Interviewer: The target is a barstar family protein from Burkholderia: MTKVFVDTTKIADWPSFHRVFSQIFGFPAFYGNNMAALVDCLSYLDEPEAAMTSLHVKPGETLAIQLGAVVSFRRRCPELFVTCPQQTGPVRT

The starting antibody Fv, numbered sequentially along each chain, is: VH: QVQLVQSGAEVKKPGSSVKVSCKASGGTLRRSVVIWVRQAPGQGLEWMGRIHPIYDFANYAQKFQGRVTITADKSTTTAYMELSSLRSEDTAVYYCARTRRGLNPRIPGDWGQGTLVTVSS VL: DIQMTQSPSTLSASVGDRVTITCRASQSISDALAWYQQKPGKAPKLLIYKASTLLSGVPSRFSGSGSGTEFTLTISSLQPDDFATYYCQQYYSTSLTFGQGTKLEIK

Modelled complex:
């Protein structure tokens, strides 16, 4: 399973949340900085031809998103923590 | 190949709600985005909202925010659009559509047959 | 929201004519534009995406061009089957919008 680490110490608000995710996944410059744009991009990690990200996975592969410093992040930013995705692509058990 | 089959026409009273279904025949919606678009008689196409079924994430057009709810079932074979507090100007054909893999998640690629909803006293 | 304005609203033409329909965006949308054909009583049908990419199975007499704010759909030799209403749609934003439509009537 492919894993990506998110340094949550760099996230304090919605702008920094989108900036960190955009940098990790390589979202396009016109990325709209909203949850719909995030979900669109993350749902296309296995579609490199769509140019929604620079980080890719194999077709049908699930990506695990690991949050660093999660206890502190949850305390500082409870809304962002609840919203933050922890995996992408098809659900796997 | 995947056909989208919508529920039948409905006649509704002002103030009520309608829930239109959209079922994938011969496949699932799990790797698609389902997009809902309506068309009032003699008018153009109007986007209402869309859902990523696998993420259970929907976003809505500003005009319908608060009145529309878009969902999908657990098996991700059927999506639903519910519009509440109906008015006469909500009389329209309601379409579901899905995106195709290889295209953008914001492009309605395959369309259902449409569902006429008539709102009258 | 990004507003999409089509012109003309109605276009009358004869079989064999070259016709052009235009679509203007209220802001740059790069090449994130799709074109649809809708016949009376039918659902819309996707023809073109990314401004100029023809969907498989769409006749080659259809073509699209443009980027930024101005886009065109061209039918090089109009056929009877092309009588329909045409819509452009931007997908640059997650808030999708359509043009108001252009009705193509065949004389």
């Amino acid at each position: 399973m492919t894993k990506v680490f998110v340094d949550t110490t760099k996230i304090a608000d919605w702008p920094s949340f989108h900036r960190v995710f955009s940098q990790i996944f390589g979202f396009p410059a016109f990325y709209g900085n909203n949850m719909a744009a995030l979900v669109d991009c993350l749902s296309y990690l296995d579609e490199p031809e769509a140019a929604m990200t620079s980080l890719h996975v194999k077709p049908g592969e699930t990506l695990a998103i690991q949050l660093g410093a999660v206890v502190s992040f949850r305390r500082r930013c409870p809304e962002l923590f609840v919203t933050c995705p922890q995996q992408t692509g098809p659900v796997r058990t | 190949q995947v056909q989208l089959v919508q529920s039948g026409a409905e006649v509704k009273k002002p103030g009520s709600s309608v829930k239109v279904s959209c079922k994938a025949s011969g496949g699932t919606l799990r790797r698609s985005v389902v997009i809902w678009v309506r068309q009032a008689p003699g008018q153009g196409l109007e986007w209402m909202g869309r859902i990523h079924p696998i993420y259970d994430f929907a976003n809505y057009a500003q005009k319908f925010q608060g009145r529309v709810t878009i969902t999908a079932d657990k098996s991700t074979t059927t999506a639903y659009m519910e519009l509440s507090s109906l008015r006469s100007e909500d009389t329209a054909v309601y379409y579901c559509a899905r995106t195709r893999r290889g295209l953008n998640p914001r492009i309605p690629g395959d369309w259902g047959q449409g569902t006429l909803v008539t709102v009258s006293s | 929201d990004i507003q999409m304005t089509q012109s003309p609203s109605t276009l009358s033409a004869s079989v064999g004519d070259r016709v052009t329909i235009t679509c203007r965006a209220s802001q740059s949308i790069s090449d994130a534009l799709a074109w649809y054909q809708q016949k009376p009583g039918k659902a819309p049908k996707l023809l073109i995406y990314k401004a100029s990419t023809l969907l498989s199975g769409v006749p080659s007499r259809f073509s699209g061009s443009g980027s930024g704010t101005e886009f065109t759909l061209t039918i090089s030799s109009l056929q009877p089957d092309d009588f329909a209403t045409y819509y452009c749609q931007q997908y640059y934003s997650t808030s999708l919008t359509f043009g108001q439509g252009t009705k193509l009537e065949i004389k």

Designer: Every structure and binding outcome here is computed rather than measured.

Interviewer: The first trial is VH Y55F+T99S with VL S30D+L96I. VH Tyr55 rests on target Val39 and Ser43 and hydrogen-bonds to the Gly89 backbone, VH Thr99 grazes target Tyr44, and neither VL residue makes steady contact. Is the variant predicted to be a poorer binder?

Designer: No, about equivalent, so the parent sequence stays. VH Phe55 keeps the packing and adds target Thr88 but loses the hydrogen bond. VH Ser99 bonds to target Tyr44, and VL Asp30 brushes target Phe30. Small gains and losses may cancel.

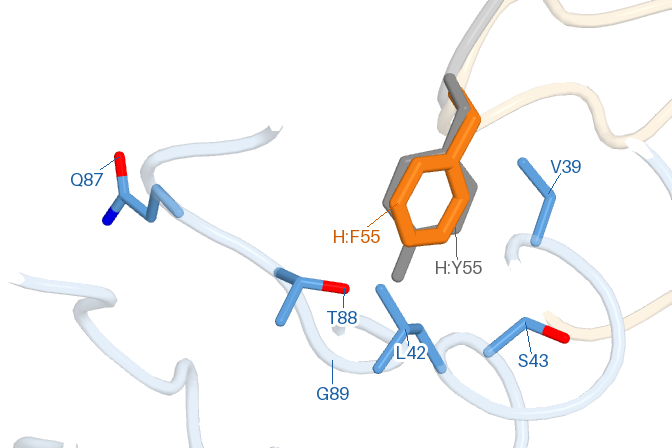
VH Y55F near target Val39, Ser43 and Gly89, with the old side chain gray, the new one orange and target residues blue. Throughout, dashed lines are the polar contacts of just the one model drawn; only those that persist from model to model count as bonds in the text.

Interviewer: Next is VH Y55F+G102N+L103F+P105E. In CDR-H3, Gly102 and Leu103 skim target Glu47 and Tyr44 respectively, while Pro105 lies against target Asp40, Tyr44 and Met52. Would the model have it binding better or worse?

Designer: Worse, with no reliable pose. A glutamate beside target Asp40 could be repelled, though any of the mutations may contribute.

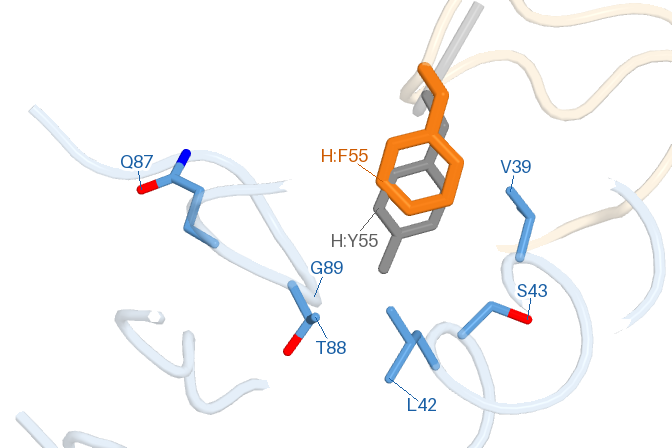
VH Y55F, overlaid on the parent's pose, near target Val39, Ser43 and Gly89.

Interviewer: Take VH F57D+L103G+R106P with VL T94I. VH Phe57 covers target Met35, Ala36 and Val39, VH Arg106 forms a salt bridge with target Asp40, and VL Thr94 sits on target Ala36 and Ala37. Which is predicted to bind more tightly, variant or parent?

Designer: The parent, by far, and the variant cannot be placed with confidence. Putting a charge on a hydrophobic patch and removing a salt bridge are both plausible costs.

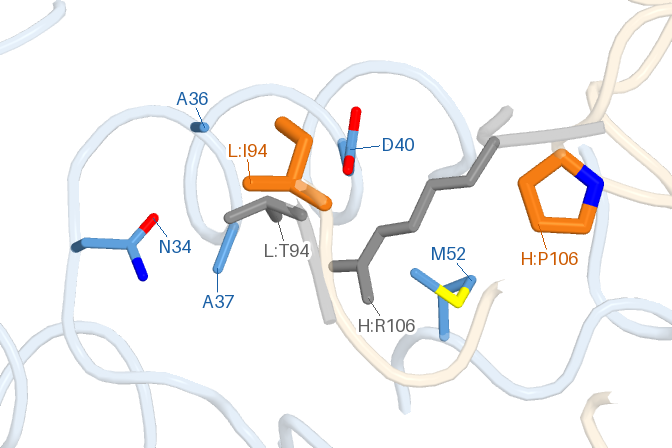
VL T94I and VH R106P, overlaid on the parent's pose, near target Ala36, Ala37 and Asp40.

Interviewer: If VH T99N, at the CDR-H3 residue grazing target Tyr44, were the only difference, would predicted binding stay the same?

Designer: No, it would decrease. The model settles on no pose, and so slight an original contact doesn't explain why.

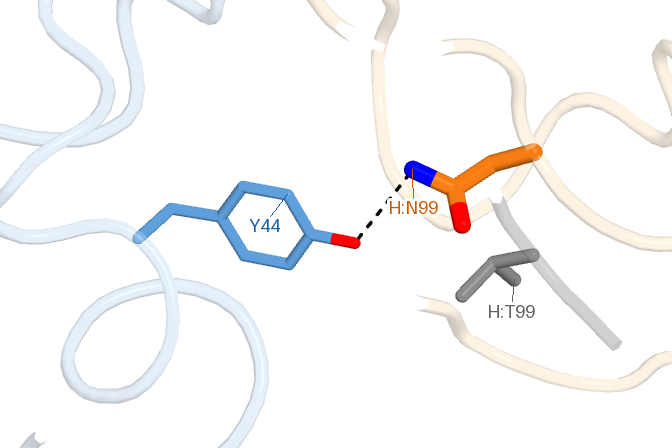
VH T99N beside target Tyr44.

Interviewer: VH Y55F+G102S takes away the hydroxyl that bonds to target Gly89 and adds a side chain near target Glu47. Does it leave modelled binding intact?

Designer: Yes, and improves it, so this becomes the parent sequence. VH Phe55 still lies on target Val39 and Ser43, and VH Ser102 has no steady contact. The new bonds are elsewhere: VH Arg31 forms a salt bridge with target Glu47, and VH Arg101 hydrogen-bonds to target Ser43 and Tyr44. Replacing a flexible glycine may steady CDR-H3, but neither mutation is isolated.

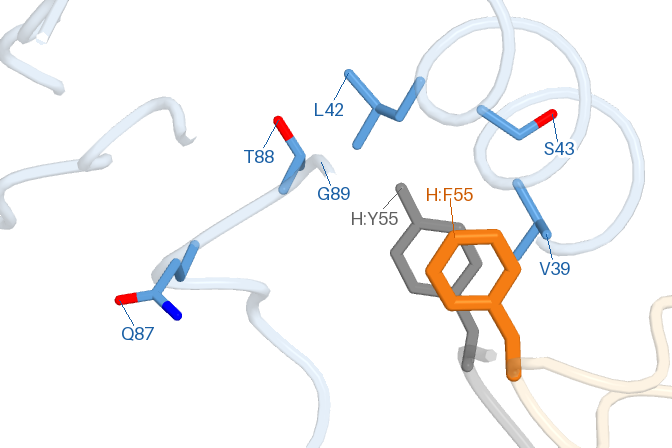
VH Y55F near target Val39, Ser43 and Gly89.

Interviewer: In CDR-H2, His52 contacts target Val39 and hydrogen-bonds to Asp40, close to VH Phe55. Would VH H52T+F55N likely compromise the predicted hold?

Designer: Yes, severely, leaving no dependable pose. Two small polar side chains probably cannot cover target Val39 as the rings do, and threonine may not reach Asp40.

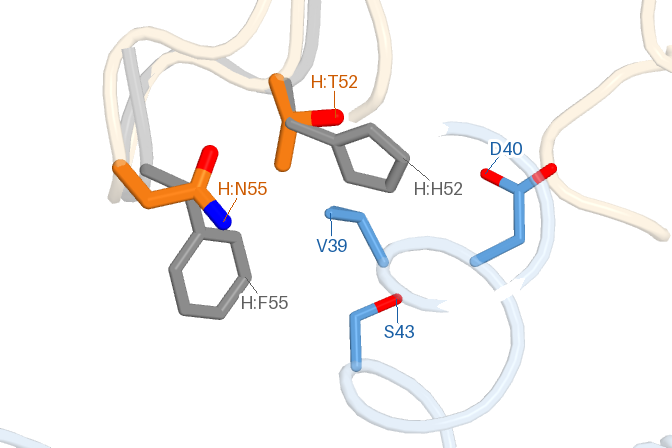
VH H52T+F55N, overlaid on the parent's pose, near target Val39, Asp40 and Ser43.

Interviewer: Now VH N59I with VL T94L. Both old residues touch target Ala36, and in this parent VL Thr94 also hydrogen-bonds to target Asn34. Is this a poorer binder in the prediction?

Designer: Yes, much poorer, and its pose is uncertain. Alanines might seem to invite hydrophobic partners, but these may crowd the helix, and leucine cannot make that hydrogen bond.

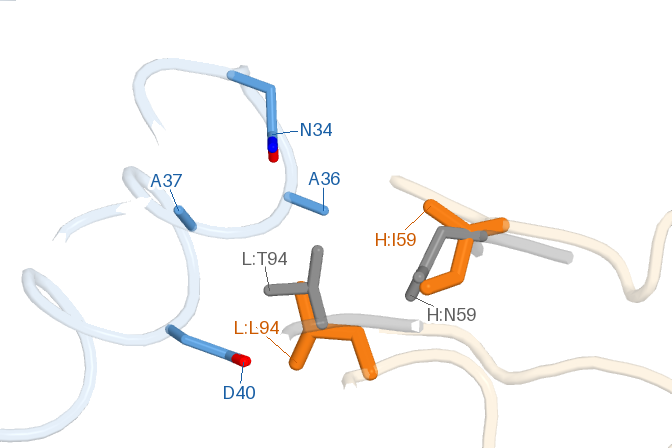
VH N59I and VL T94L near target Asn34, Ala36 and Ala37.

Interviewer: Would you expect better or worse binding after VL T94R alone, at that CDR-L3 contact with target Asn34, Ala36 and Ala37?

Designer: Far worse, with no trustworthy pose. Although acidic target Asp40 is nearby, the space against the alanines is probably too tight for arginine. That fits the results with isoleucine and leucine here, though those came with other mutations.

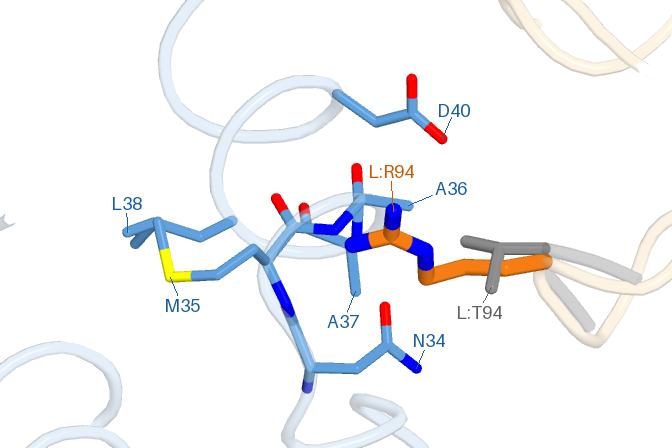
VL T94R, overlaid on the parent's pose, near target Asn34, Ala36, Ala37 and Asp40.

Interviewer: Consider VH F55L+F57L with VL Y92D+T94I. The VH rings flank target Val39, VL Tyr92 leans on target Phe30, and VL Thr94 meets the target alanines. Which does the model favor, variant or parent?

Designer: The parent, by a wide margin, and the variant has no clear pose. Three aromatic side chains go at once, and their broad faces probably matter, but I can't apportion the loss.

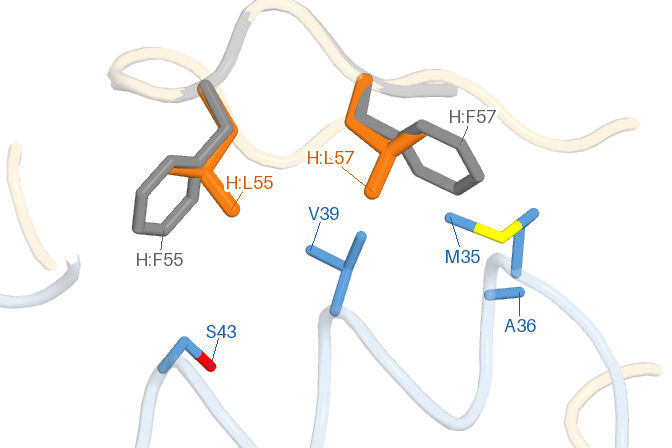
VH F55L+F57L, overlaid on the parent's pose, near target Met35, Ala36, Val39 and Ser43.

Interviewer: VH Leu29, in CDR-H1, has no steady target contact. With only VH L29I, would computed binding remain the same?

Designer: Yes, about the same, and the parent sequence is kept. VH Ile29 also stays off the target. VH Arg31 and Arg101 lose their salt bridges to target Glu47, which suggests those particular links are not decisive.

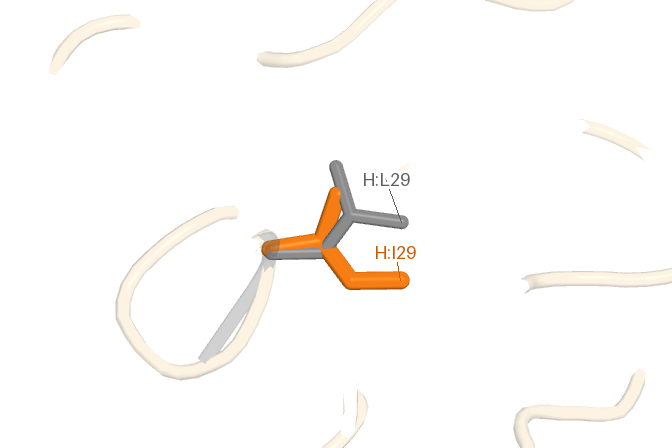
VH L29I, with no target residue close enough to be drawn.

Interviewer: In the current parent, VH Thr99 has no steady target contact. Does VH T99N leave predicted binding intact here?

Designer: Yes, it improves it, and the variant becomes the parent sequence. VH Asn99 hydrogen-bonds to target Tyr44, while VL Thr94 loses its bond to target Asn34. The same mutation hurt before VH Y55F+G102S, so perhaps that pair positions the loop for asparagine to reach.

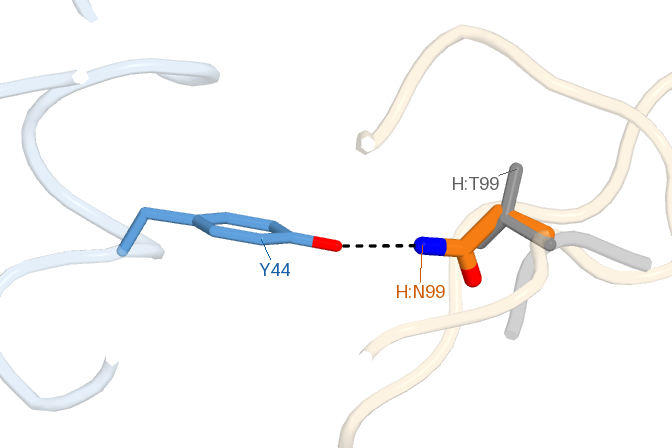
VH T99N beside target Tyr44.

Interviewer: Would VH N99S, shortening the side chain bonded to target Tyr44, likely compromise the modelled hold?

Designer: Yes, it likely would. VH Ser99 makes no steady contact. Serine does reach target Tyr44 in the first trial, without a net gain, so the right length seems to depend on the surrounding loop.

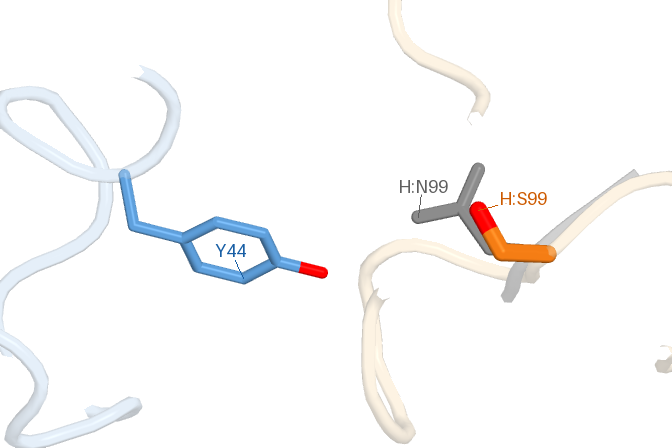
VH N99S beside target Tyr44.

Interviewer: Next comes VH F55Y+F57Y+R100V+S102T. Phe55 lies on target Val39 and Ser43, and Phe57 on target Met35, Ala36 and Val39. VH Arg100 and Ser102 just brush target Tyr44 and Glu47 respectively. Is the variant predicted to bind more poorly?

Designer: No, it binds better in the model and becomes the parent sequence. VH Tyr57 keeps its packing and adds a hydrogen bond to the target Ala36 backbone, while VH Tyr55 rests only on target Ser43. VH Val100 and Thr102 remain marginal contacts. The new bond is a plausible reason, but no variant tests it alone.

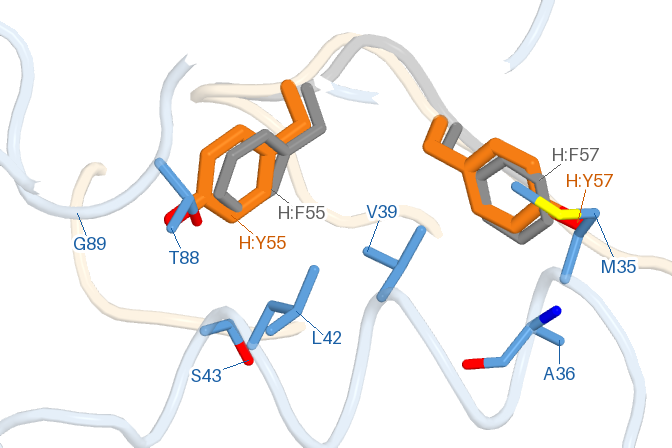
VH F55Y+F57Y near target Met35, Ala36, Val39 and Ser43.

Interviewer: VH Pro105 nestles against target Asp40, Tyr44 and Met52, and VL Tyr92 against target Phe30. Would predicted binding be better or worse after VH P105L with VL Y92E?

Designer: Much worse, and no convincing pose emerges. Proline may both fill that spot and shape CDR-H3, while glutamate is a poor partner for a phenyl ring. Either could be responsible.

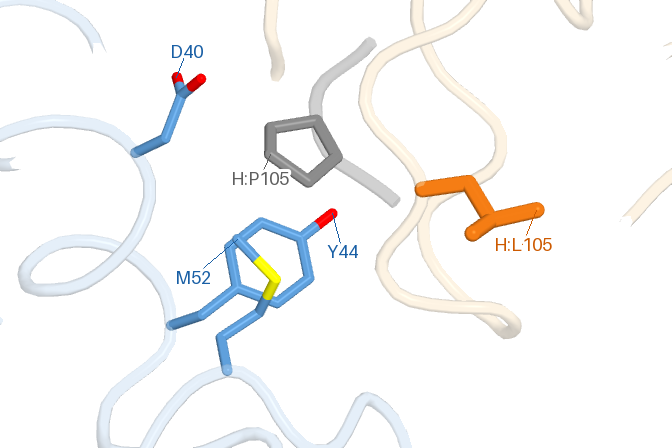
VH P105L, overlaid on the parent's pose, near target Asp40, Tyr44 and Met52.

Interviewer: VH Y55M+N99A replaces the ring on target Ser43 and the amide bonded to target Tyr44. Which is expected to bind more tightly, variant or parent?

Designer: The parent, by a long way. VH Met55 touches target Val39 instead, and VH Ala99 only grazes target Tyr44. VH His52 gains a hydrogen bond to target Ser43, apparently too little to offset losing both ring and amide.

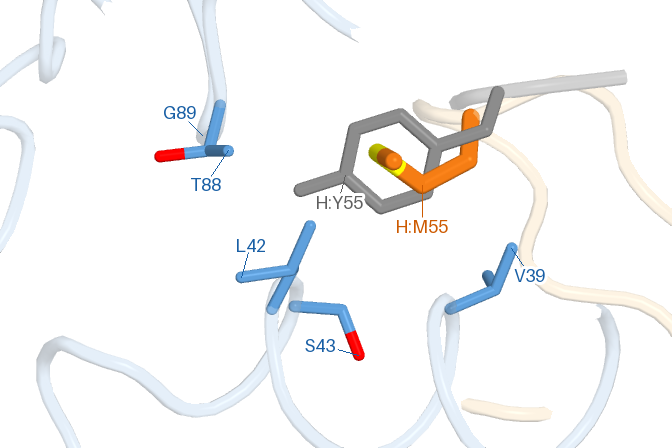
VH Y55M near target Val39 and Ser43.

Interviewer: Which design is best overall?

Designer: The one carrying VH F57Y+T99N+R100V+G102T, with VH Tyr55 restored and VL unchanged. It is predicted to bind far better than the start, with a confident interface: VH: QVQLVQSGAEVKKPGSSVKVSCKASGGTLRRSVVIWVRQAPGQGLEWMGRIHPIYDYANYAQKFQGRVTITADKSTTTAYMELSSLRSEDTAVYYCARNVRTLNPRIPGDWGQGTLVTVSS VL: DIQMTQSPSTLSASVGDRVTITCRASQSISDALAWYQQKPGKAPKLLIYKASTLLSGVPSRFSGSGSGTEFTLTISSLQPDDFATYYCQQYYSTSLTFGQGTKLEIK

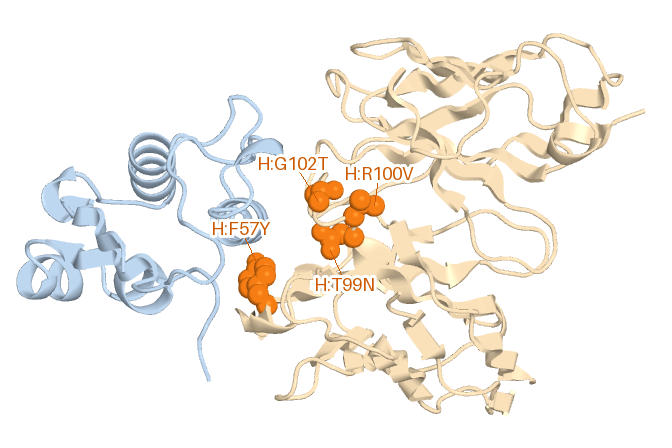
The whole final complex, with the target pale blue, the binder pale orange and side chains that differ from the start as orange spheres.

Interviewer: What does this target want from a binder?

Designer: The predictions favor positive charge facing its acidic residues: VH Arg50 and Arg106 at target Asp40, supported by VH His52, and VH Arg31 and Arg101 at target Asp46 and Glu47. They favor aromatic rings on the target helix from Met35 to Ser43, with phenylalanine or tyrosine at VH 55 and tyrosine at VH 57, plus VL Tyr92 on target Phe30. Target Tyr44 suits VH Pro105 and, given the right loop context, a hydrogen bond from VH Asn99. Target Ala36 and Ala37 suit compact polar neighbors such as VH Asn59 and VL Thr94.

They disfavor bulk at VL 94, loss of the aromatic rings or VH Pro105, and acidic residues against target Asp40 or the hydrophobic patches. Most of those warnings come from combined mutations, so they are less certain for any single position.